Designing a minibinder against the regulatory protein RecX

The target was RecX from Erythrobacteraceae, or possibly one domain of it. Its binding site was mostly helical, a nonpolar patch bordered by charged side chains.

Target sequence: MRKIRERGVAEGEELDPAAVVERLIELKYVDDEAYAMSKAGGLLRKGYGARRVEQALRADGIDEGLRGDLTPSEVETRRAVILLARKRRFGPFGDALPDGLEGHKKREKQIAAIVRAGHGFDAARTVVEANSEEELDEWLIDAQEAER

Starting binder, 70 residues: DDDEELLELLEYLFESAEYFYEYIELALESGKGNGEAVIREIEKMIEYFAKRYSEPIKDIIKLLEKMLKQ

Computed backbone of the complex, before any changes:
């Protein structure tokens, strides 16, 4: 069949304003989803947490429903916070901290930096207070197994 | 000296309390729609800070007792 027939030359059907508007809305939503997924992934790969992802998408005008769908999983969150700690040399990725008040101050500053990057307190404390990198690898594996 | 040590311990407690307050605010803000998870997070925070405060408080008490003997 020729291109003229494939276009459907029936008056108004291919140019129905309501159908065109619905199609444009659908294409706009698909574009927003692709953008938001890419941005969320980029922030997680930089070590930001779920709160920072939510804030960034909201600032870009992504609607609440799509933001909810893109909330990082527990696995994605644990991977991101471990990456942040590795990059910043926090917890087991840095030098041993002294005992006593000086060590407490430094650990609490590391926890605060992680929380301010968008991670939860428990995740931040877990990473900073881990005794070894292996302990954090196991922590990540626990989340992966729980999702199965 | 003893005065400086006392002030350093108190300053640590105030700074730690400011972090604690900030984390509570963030948990309450982030936890809309999942009240049980927010409560459990706050419980873990309380346990952590209670444990961390006990030792500096004991040190403050010992320091004040030492200063009274002077």
């Amino acid at each position: 069949m020729r291109k003229i027939r494939e276009r459907g030359v029936a008056e108004g059907e291919e140019l129905d304003p309501a159908a065109v508007v619905e199609r444009l809305i659908e294409l706009k939503y698909v574009d927003d989803e692709a953008y938001a997924m890419s941005k969320a992934g980029g922030l997680l790969r930089k070590g930001y947490g779920a709160r920072r992802v939510e804030q960034a998408l909201r600032a870009d005008g992504i609607d609440e429903g799509l933001r909810g769908d893109l909330t990082p999983s527990e696995v994605e969150t644990r991977r991101a916070v471990i990456l942040l700690a590795r990059k910043r040399r926090f917890g087991p990725f840095g030098d041993a901290l002294p005992d006593g008040l000086e060590g407490h101050k430094k650990r609490e500053k590391q926890i605060a930096a992680i929380v301010r990057a968008g991670h939860g307190f428990d995740a931040a404390r877990t990473v900073v207070e881990a005794n070894s990198e292996e302990e954090l690898d196991e922590w990540l594996i626990d989340a992966q197994e729980a999702e199965r | 000296d003893d005065d400086e040590e006392l002030l350093e311990l108190l300053e640590y407690l105030f700074e730690s309390a400011e972090y604690f307050y900030e984390y509570i605010e963030l948990a309450l803000e982030s936890g809309k729609g999942n009240g049980e998870a927010v409560i459990r997070e706050i419980e873990k925070m309380i346990e952590y800070f209670a444990k961390r405060y006990s030792e500096p408080i004991k040190d403050i008490i010992k320091l004040l007792e030492k200063m009274l003997k002077q």

The binder laid two helices across the target's Ile111, Ala112, Val115 and Phe121, reaching charged target neighbours such as Glu108, Arg116, Asp122 and Glu129. All structures were computed, and every verdict on binding came from a prediction of the interface rather than a measurement. Each round mutated the running best, initially the starting binder, and mutations were carried forward only if the variant came out ahead.

1. Tyrosine in place of Leu26 and leucine in place of Phe49 came out far behind in the prediction. Leu26, on the first helix, had rested against the target's Arg51, and Phe49, on the second, against its Phe121. The variant could not be placed reliably, so neither the larger side chain nor the smaller could be singled out.

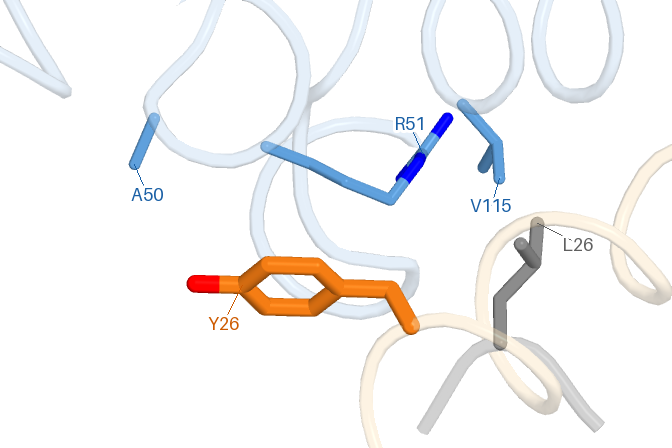
Tyrosine in place of Leu26, overlaid on the earlier pose near target Ala50, Arg51 and Val115, with the old side chain gray, the new orange and target residues blue. Only one of the repeated predictions is pictured each time, with dashes for its possible hydrogen bonds; the text goes by what most predictions agree on, which may be fewer bonds.

2. With glutamate in place of Tyr23 and methionine in place of Arg52, the design fell far behind in the prediction. Tyr23 had covered the target's nonpolar patch, while Arg52 had formed a salt bridge with target Glu129. No dependable pose emerged, plausibly because burying a charge against that patch is costly.

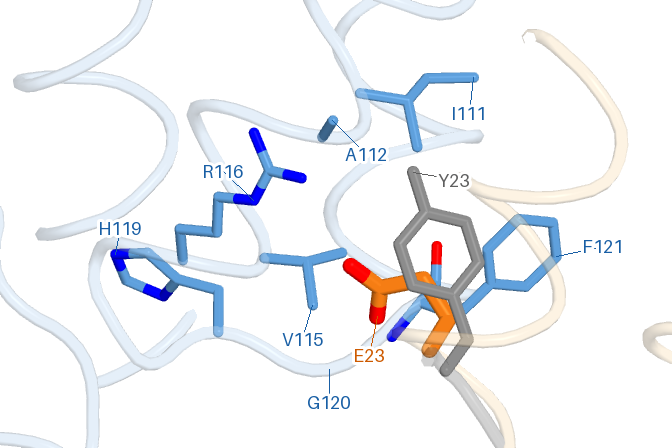
Glutamate in place of Tyr23, overlaid on the earlier pose near target Ile111, Ala112, Val115 and Phe121.

3. Arginine in place of Glu8, methionine in place of Tyr19 and glutamine in place of Glu55 came out far behind. Tyr19 had lain against target Glu108 and Ala112, whereas the two glutamates only grazed the target. Losing the ring may have mattered, but the modelled placement was too uncertain to tell.

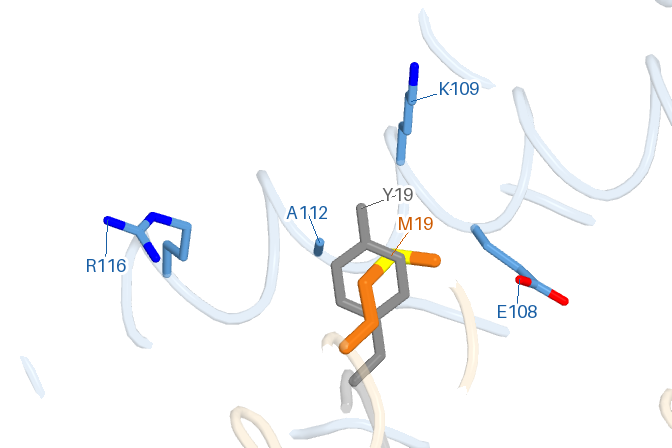
Methionine in place of Tyr19, with target Glu108, Lys109, Ala112 and Arg116.

4. Tyrosine in place of Glu41, together with aspartate in place of Phe49, finished far behind in the prediction. Both second-helix residues had engaged target Phe121, Glu41 by a hydrogen bond to its backbone and Phe49 by packing. The variant found no clear pose, perhaps because it disturbed that bond and brought a charge beside the target's ring.

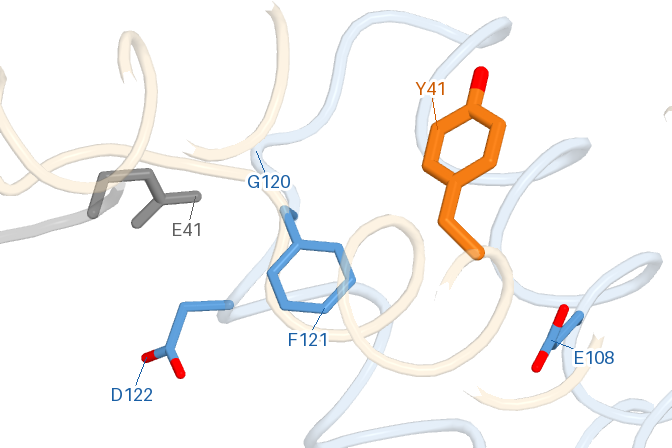
Tyrosine in place of Glu41, overlaid on the earlier pose near target Gly120, Phe121 and Asp122.

5. This round put phenylalanine in place of both Leu9 and Ser16, and came out far behind. On the first helix, Leu9 had brushed target Leu101 and Ser16 had hydrogen-bonded to target Glu108. A phenyl ring cannot make that bond and needs much more room, a possible reason why no convincing complex was predicted.

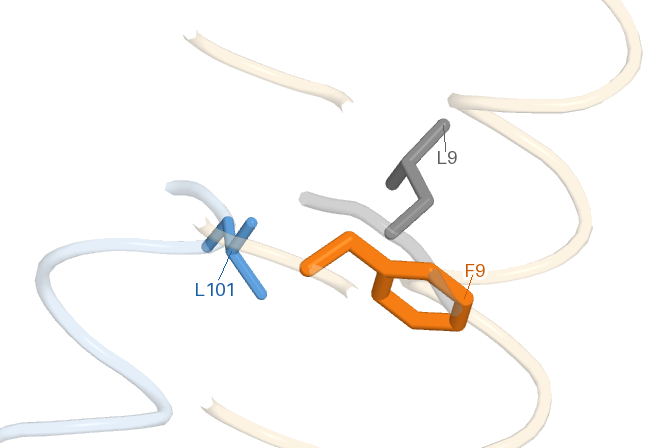
Phenylalanine in place of Leu9, with target Leu101.

6. Isoleucine in place of Leu26, phenylalanine in place of Met45 and lysine in place of Arg52 left the design far behind in the prediction. Leu26 had met target Arg51, Met45 target Phe121, and Arg52 target His104 and Glu129. Each mutation kept its broad chemical class, yet the pose became uncertain, suggesting that shape mattered too.

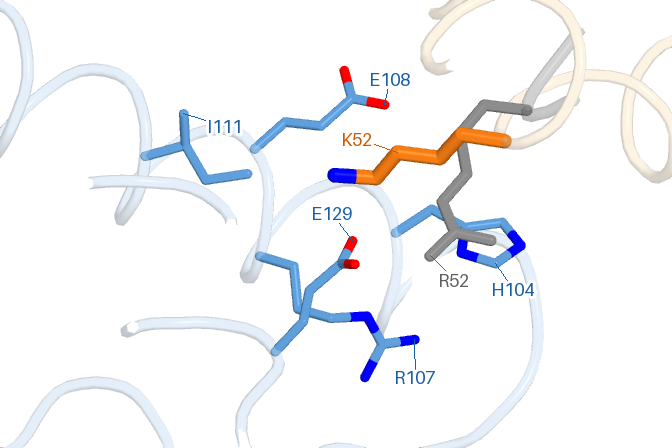
Lysine in place of Arg52, overlaid on the earlier pose near target His104, Arg107 and Glu129.

7. Leucine in place of Tyr23 and glycine in place of Lys51 came out ahead in the prediction and were kept. Leu23 still sat against target Ala112, Val115 and Phe121, although the tyrosine's contact with target Ile111 and its hydrogen bond to the Ala112 backbone disappeared. Binder Glu15 gained a salt bridge to target Lys105, and binder Leu26 shifted from target Arg51 to Val115. A compact leucine may have let the first helix settle better, though Gly51, which made no lasting contact, could also have contributed.

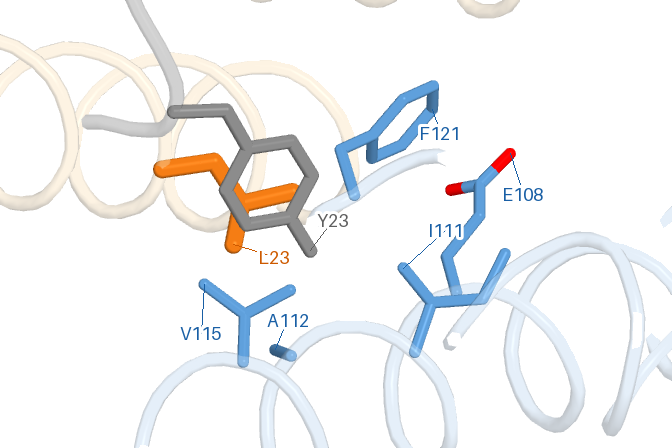
Leucine in place of Tyr23, with target Ile111, Ala112, Val115 and Phe121.

8. A variant with isoleucine in place of Leu9, tyrosine in place of Leu26 and valine in place of Glu41 came out far behind, without a trustworthy pose. The old residues had touched target Leu101, Val115 and Phe121, respectively. Valine could not reproduce the hydrogen bond of Glu41, and tyrosine at position 26 had now featured in two large setbacks, making both suspects.

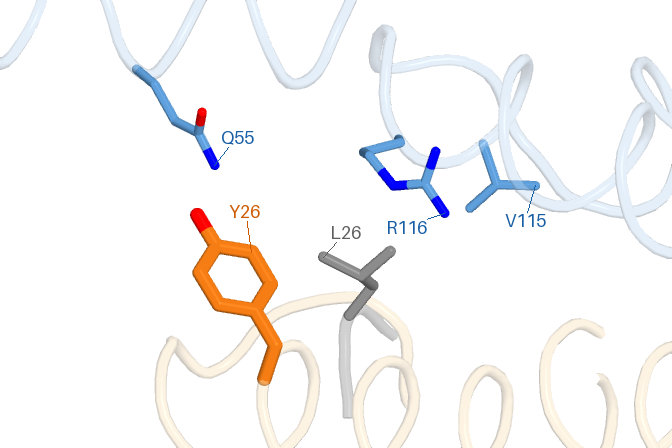
Tyrosine in place of Leu26, overlaid on the earlier pose near target Gln55, Val115 and Arg116.

9. Leucine in place of Tyr12 and arginine in place of Ser30 ended far behind in the prediction. Tyr12 had nestled among target Leu101, His104, Lys105 and Glu108, hydrogen-bonding to the last, while Ser30 had adjoined target Arg51. The new arrangement was unresolved, but losing the ring and hydroxyl, or bringing two arginines together, could have been responsible.

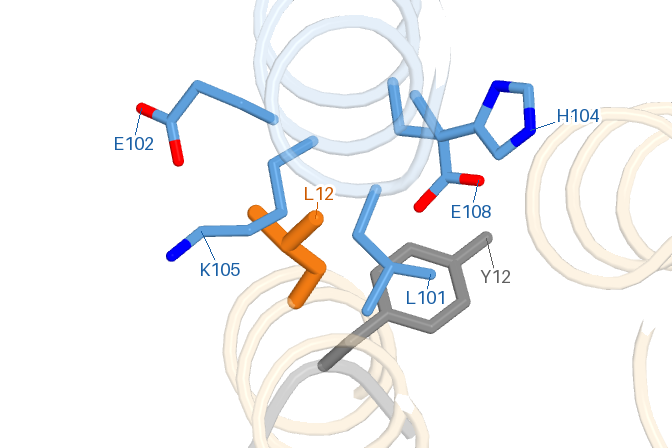
Leucine in place of Tyr12, overlaid on the earlier pose near target Leu101, His104, Lys105 and Glu108.

10. With glutamate in place of Phe14, serine in place of Lys44 and isoleucine in place of Met45, the design came out ahead and became the running best. Lys44 had leaned on target Phe121 and Asp122; serine kept the former contact and hydrogen-bonded to the latter. Ile45 stayed against target Phe121, and position 14 remained outside the interface. The new bond might have helped, as might a more polar outer surface, but the effects were not separated.

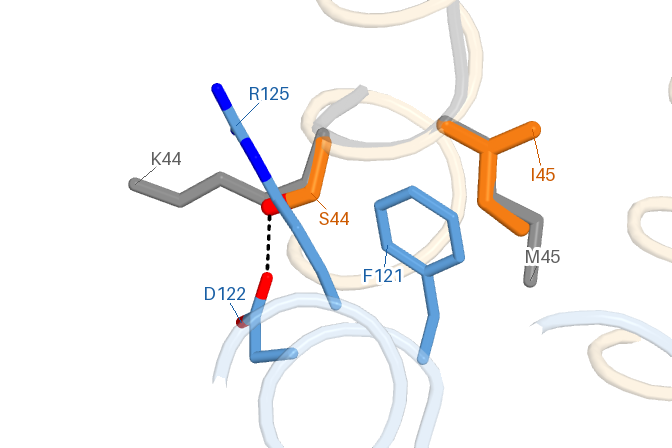
Serine in place of Lys44 and isoleucine in place of Met45, with target Phe121, Asp122 and Arg125.

11. Glutamate in place of Ser30 and phenylalanine in place of Ile45 dropped far behind in the prediction. Ser30 had hydrogen-bonded to target Arg51, and Ile45 had pressed against target Phe121. As in round 6, phenylalanine at position 45 accompanied an unreliable pose, suggesting too little room for a ring where methionine and isoleucine fitted.

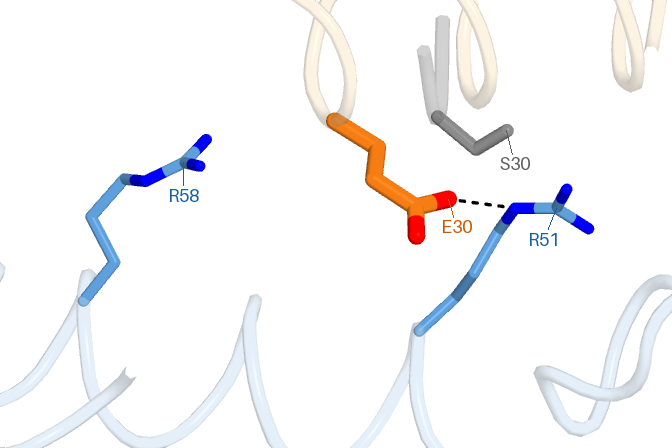
Glutamate in place of Ser30, with target Arg51 and Arg58.

12. Asparagine in place of Asp2 and arginine in place of Glu18 came out about level and were not kept. Neither first-helix position held a steady contact with the target before or after, which probably explained the indifference to charge.

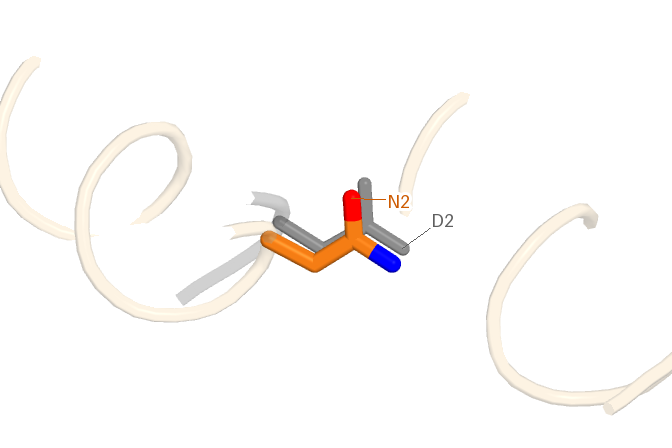
Asparagine in place of Asp2, with no target residue near enough to draw.

13. Isoleucine in place of Leu26 and glutamine in place of Arg52 moved ahead in the prediction, and both were carried forward. Ile26 retained target Val115 but let go of target Arg116. Gln52 gave up the salt bridge to target Glu129, instead hydrogen-bonding to target Glu108 and, through its own backbone, to target His104. A neutral amide may have suited a spot near target Arg107 better than a positive charge. Ile26 had also appeared in round 6, so it was unlikely to explain that setback alone.

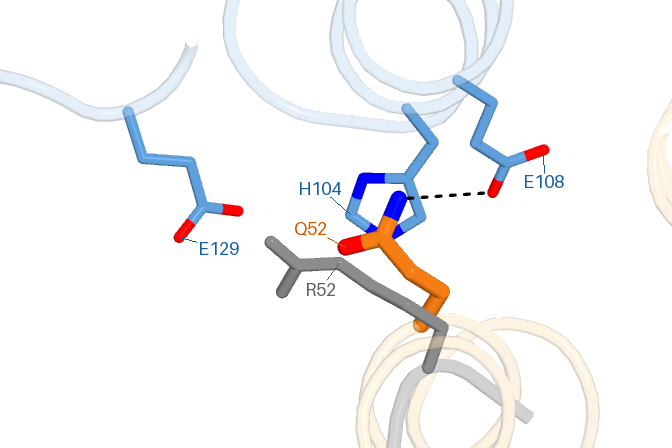
Glutamine in place of Arg52, with target His104, Glu108 and Glu129.

14. Alanine in place of Ser16, asparagine in place of Tyr19 and isoleucine in place of Leu28 came out far behind. Ala16 lost the hydrogen bond to target Glu108. Asn19 only skimmed target Glu108 and Lys109, where tyrosine had packed against both and target Ala112. Position 28 stayed clear of the target, so the loosened middle of the first helix was the likelier cause.

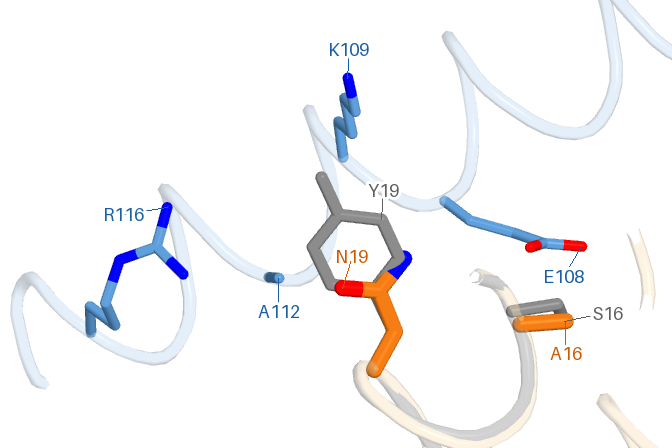
Asparagine in place of Tyr19 and alanine in place of Ser16, with target Glu108, Lys109 and Ala112.

15. Aspartate in place of Glu8, leucine in place of Tyr19 and phenylalanine in place of Tyr48 came out ahead in the prediction, giving a new running best. Lacking the hydroxyl, Phe48 lost the hydrogen bond to target Glu129, but kept the target's Ile111, Phe121 and Arg125 and added its Arg107 and Glu108. Binder Gln52 gained hydrogen bonds to the target's Arg107 and His104 backbone. Leu19 still covered target Glu108 and Lys109, so a ring was not essential there, and position 8 remained marginal. Closer seating of the second helix was a plausible explanation.

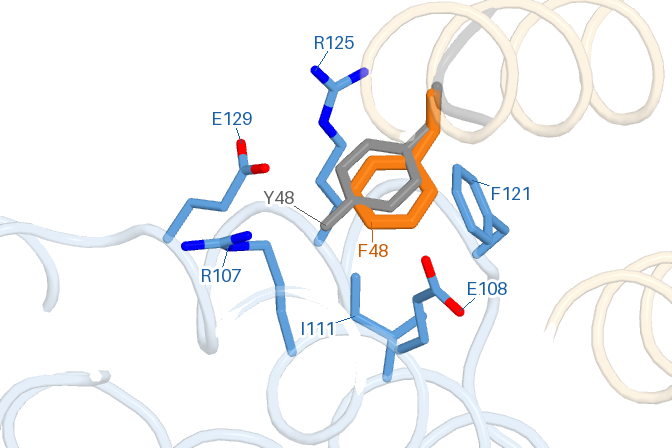
Phenylalanine in place of Tyr48, with target Arg107, Glu108, Ile111, Phe121, Arg125 and Glu129.

16. With leucine in place of Gln52, asparagine in place of Glu55 and alanine in place of Ile60, the design came out behind. Leu52 preserved the packing against target His104 and Glu108 but lost the glutamine's side-chain hydrogen bonds, the likeliest cost. Asn55 lost only a glancing contact, and Ala60, away from the target, might have affected the binder's own fold.

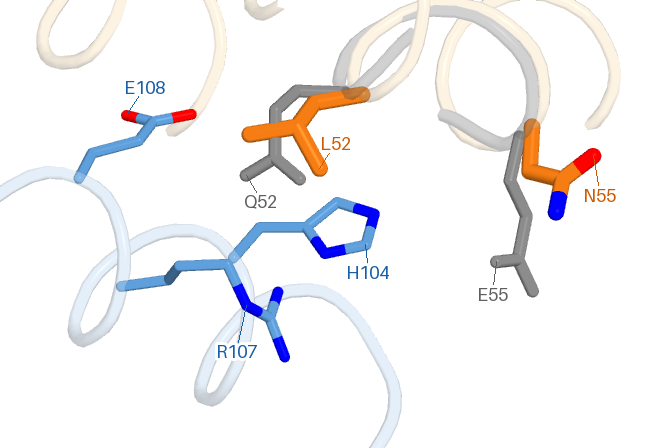
Leucine in place of Gln52 and asparagine in place of Glu55, with target His104, Arg107 and Glu108.

17. Glutamate in place of Ser30 and alanine in place of Lys69 finished roughly level in the prediction and were set aside. Glu30 lay against target Arg51, which serine had only brushed, but formed no salt bridge; position 69 was off the interface. This tolerance of Glu30 pointed further toward Phe45 as the trouble in round 11.

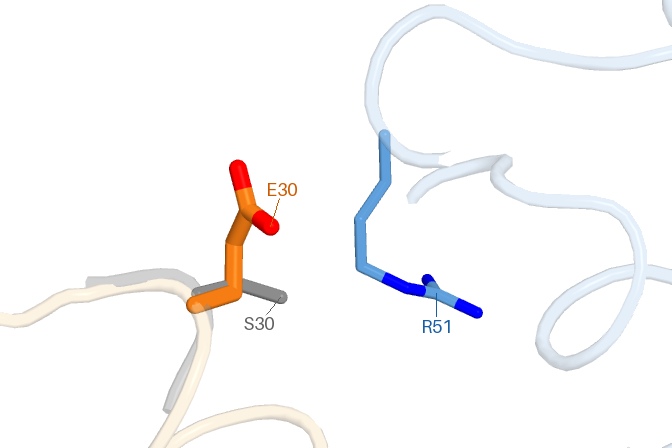
Glutamate in place of Ser30, with target Arg51.

18. Glutamate in place of Ser30, now with leucine in place of Lys32, came out about even, leaving the running best unchanged. Glu30 again met target Arg51, while the binder's loop position 32 made no lasting contact either way. Extra contact at this edge apparently added little.

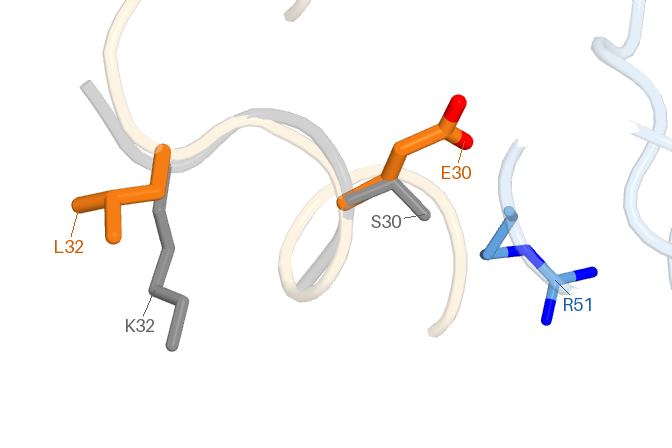
Glutamate in place of Ser30 and leucine in place of Lys32, with target Arg51.

The overall best was the design from round 15, which also carried the mutations of rounds 7, 10 and 13. It came out far ahead of the start in the prediction, with a confidently modelled interface.

Final binder: DDDEELLDLLEYLEESAELFYELIEIALESGKGNGEAVIREIESIIEFFAGQYSEPIKDIIKLLEKMLKQ

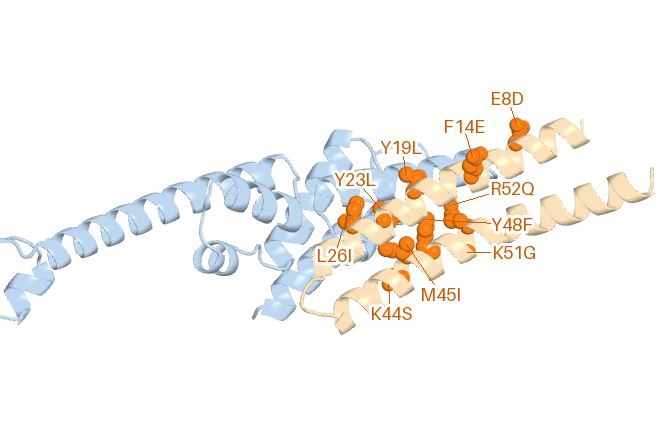
The whole final complex, with the target pale blue, the binder pale orange and side chains that differ from the start as orange spheres.

The predictions favored moderately sized nonpolar side chains over the target's nonpolar patch: binder Leu23 on target Ala112, Val115 and Phe121, binder Ile26 on target Val115, and binder Ile45 on target Phe121. Rings suited two broader surfaces, with binder Tyr12 spanning target Leu101 to Glu108 and binder Phe48 reaching from target Arg107 to Arg125. Position 19 accepted leucine or tyrosine against target Glu108 and Lys109.

Around this core, they favored well-placed polar groups. The binder's Tyr12, Ser16 and Gln52 hydrogen-bonded to target Glu108, its Glu41 to the backbone of target Phe121, and its Ser44 to target Asp122, while its Glu22 paired with target Arg116.

The predictions disfavored designs with acidic residues at binder positions 23 or 49, aromatic rings at 16, 26 or 45, or side chains unable to hydrogen-bond at 12, 16, 41 or 52. Because mutations always arrived in groups, each of these preferences remained an inference.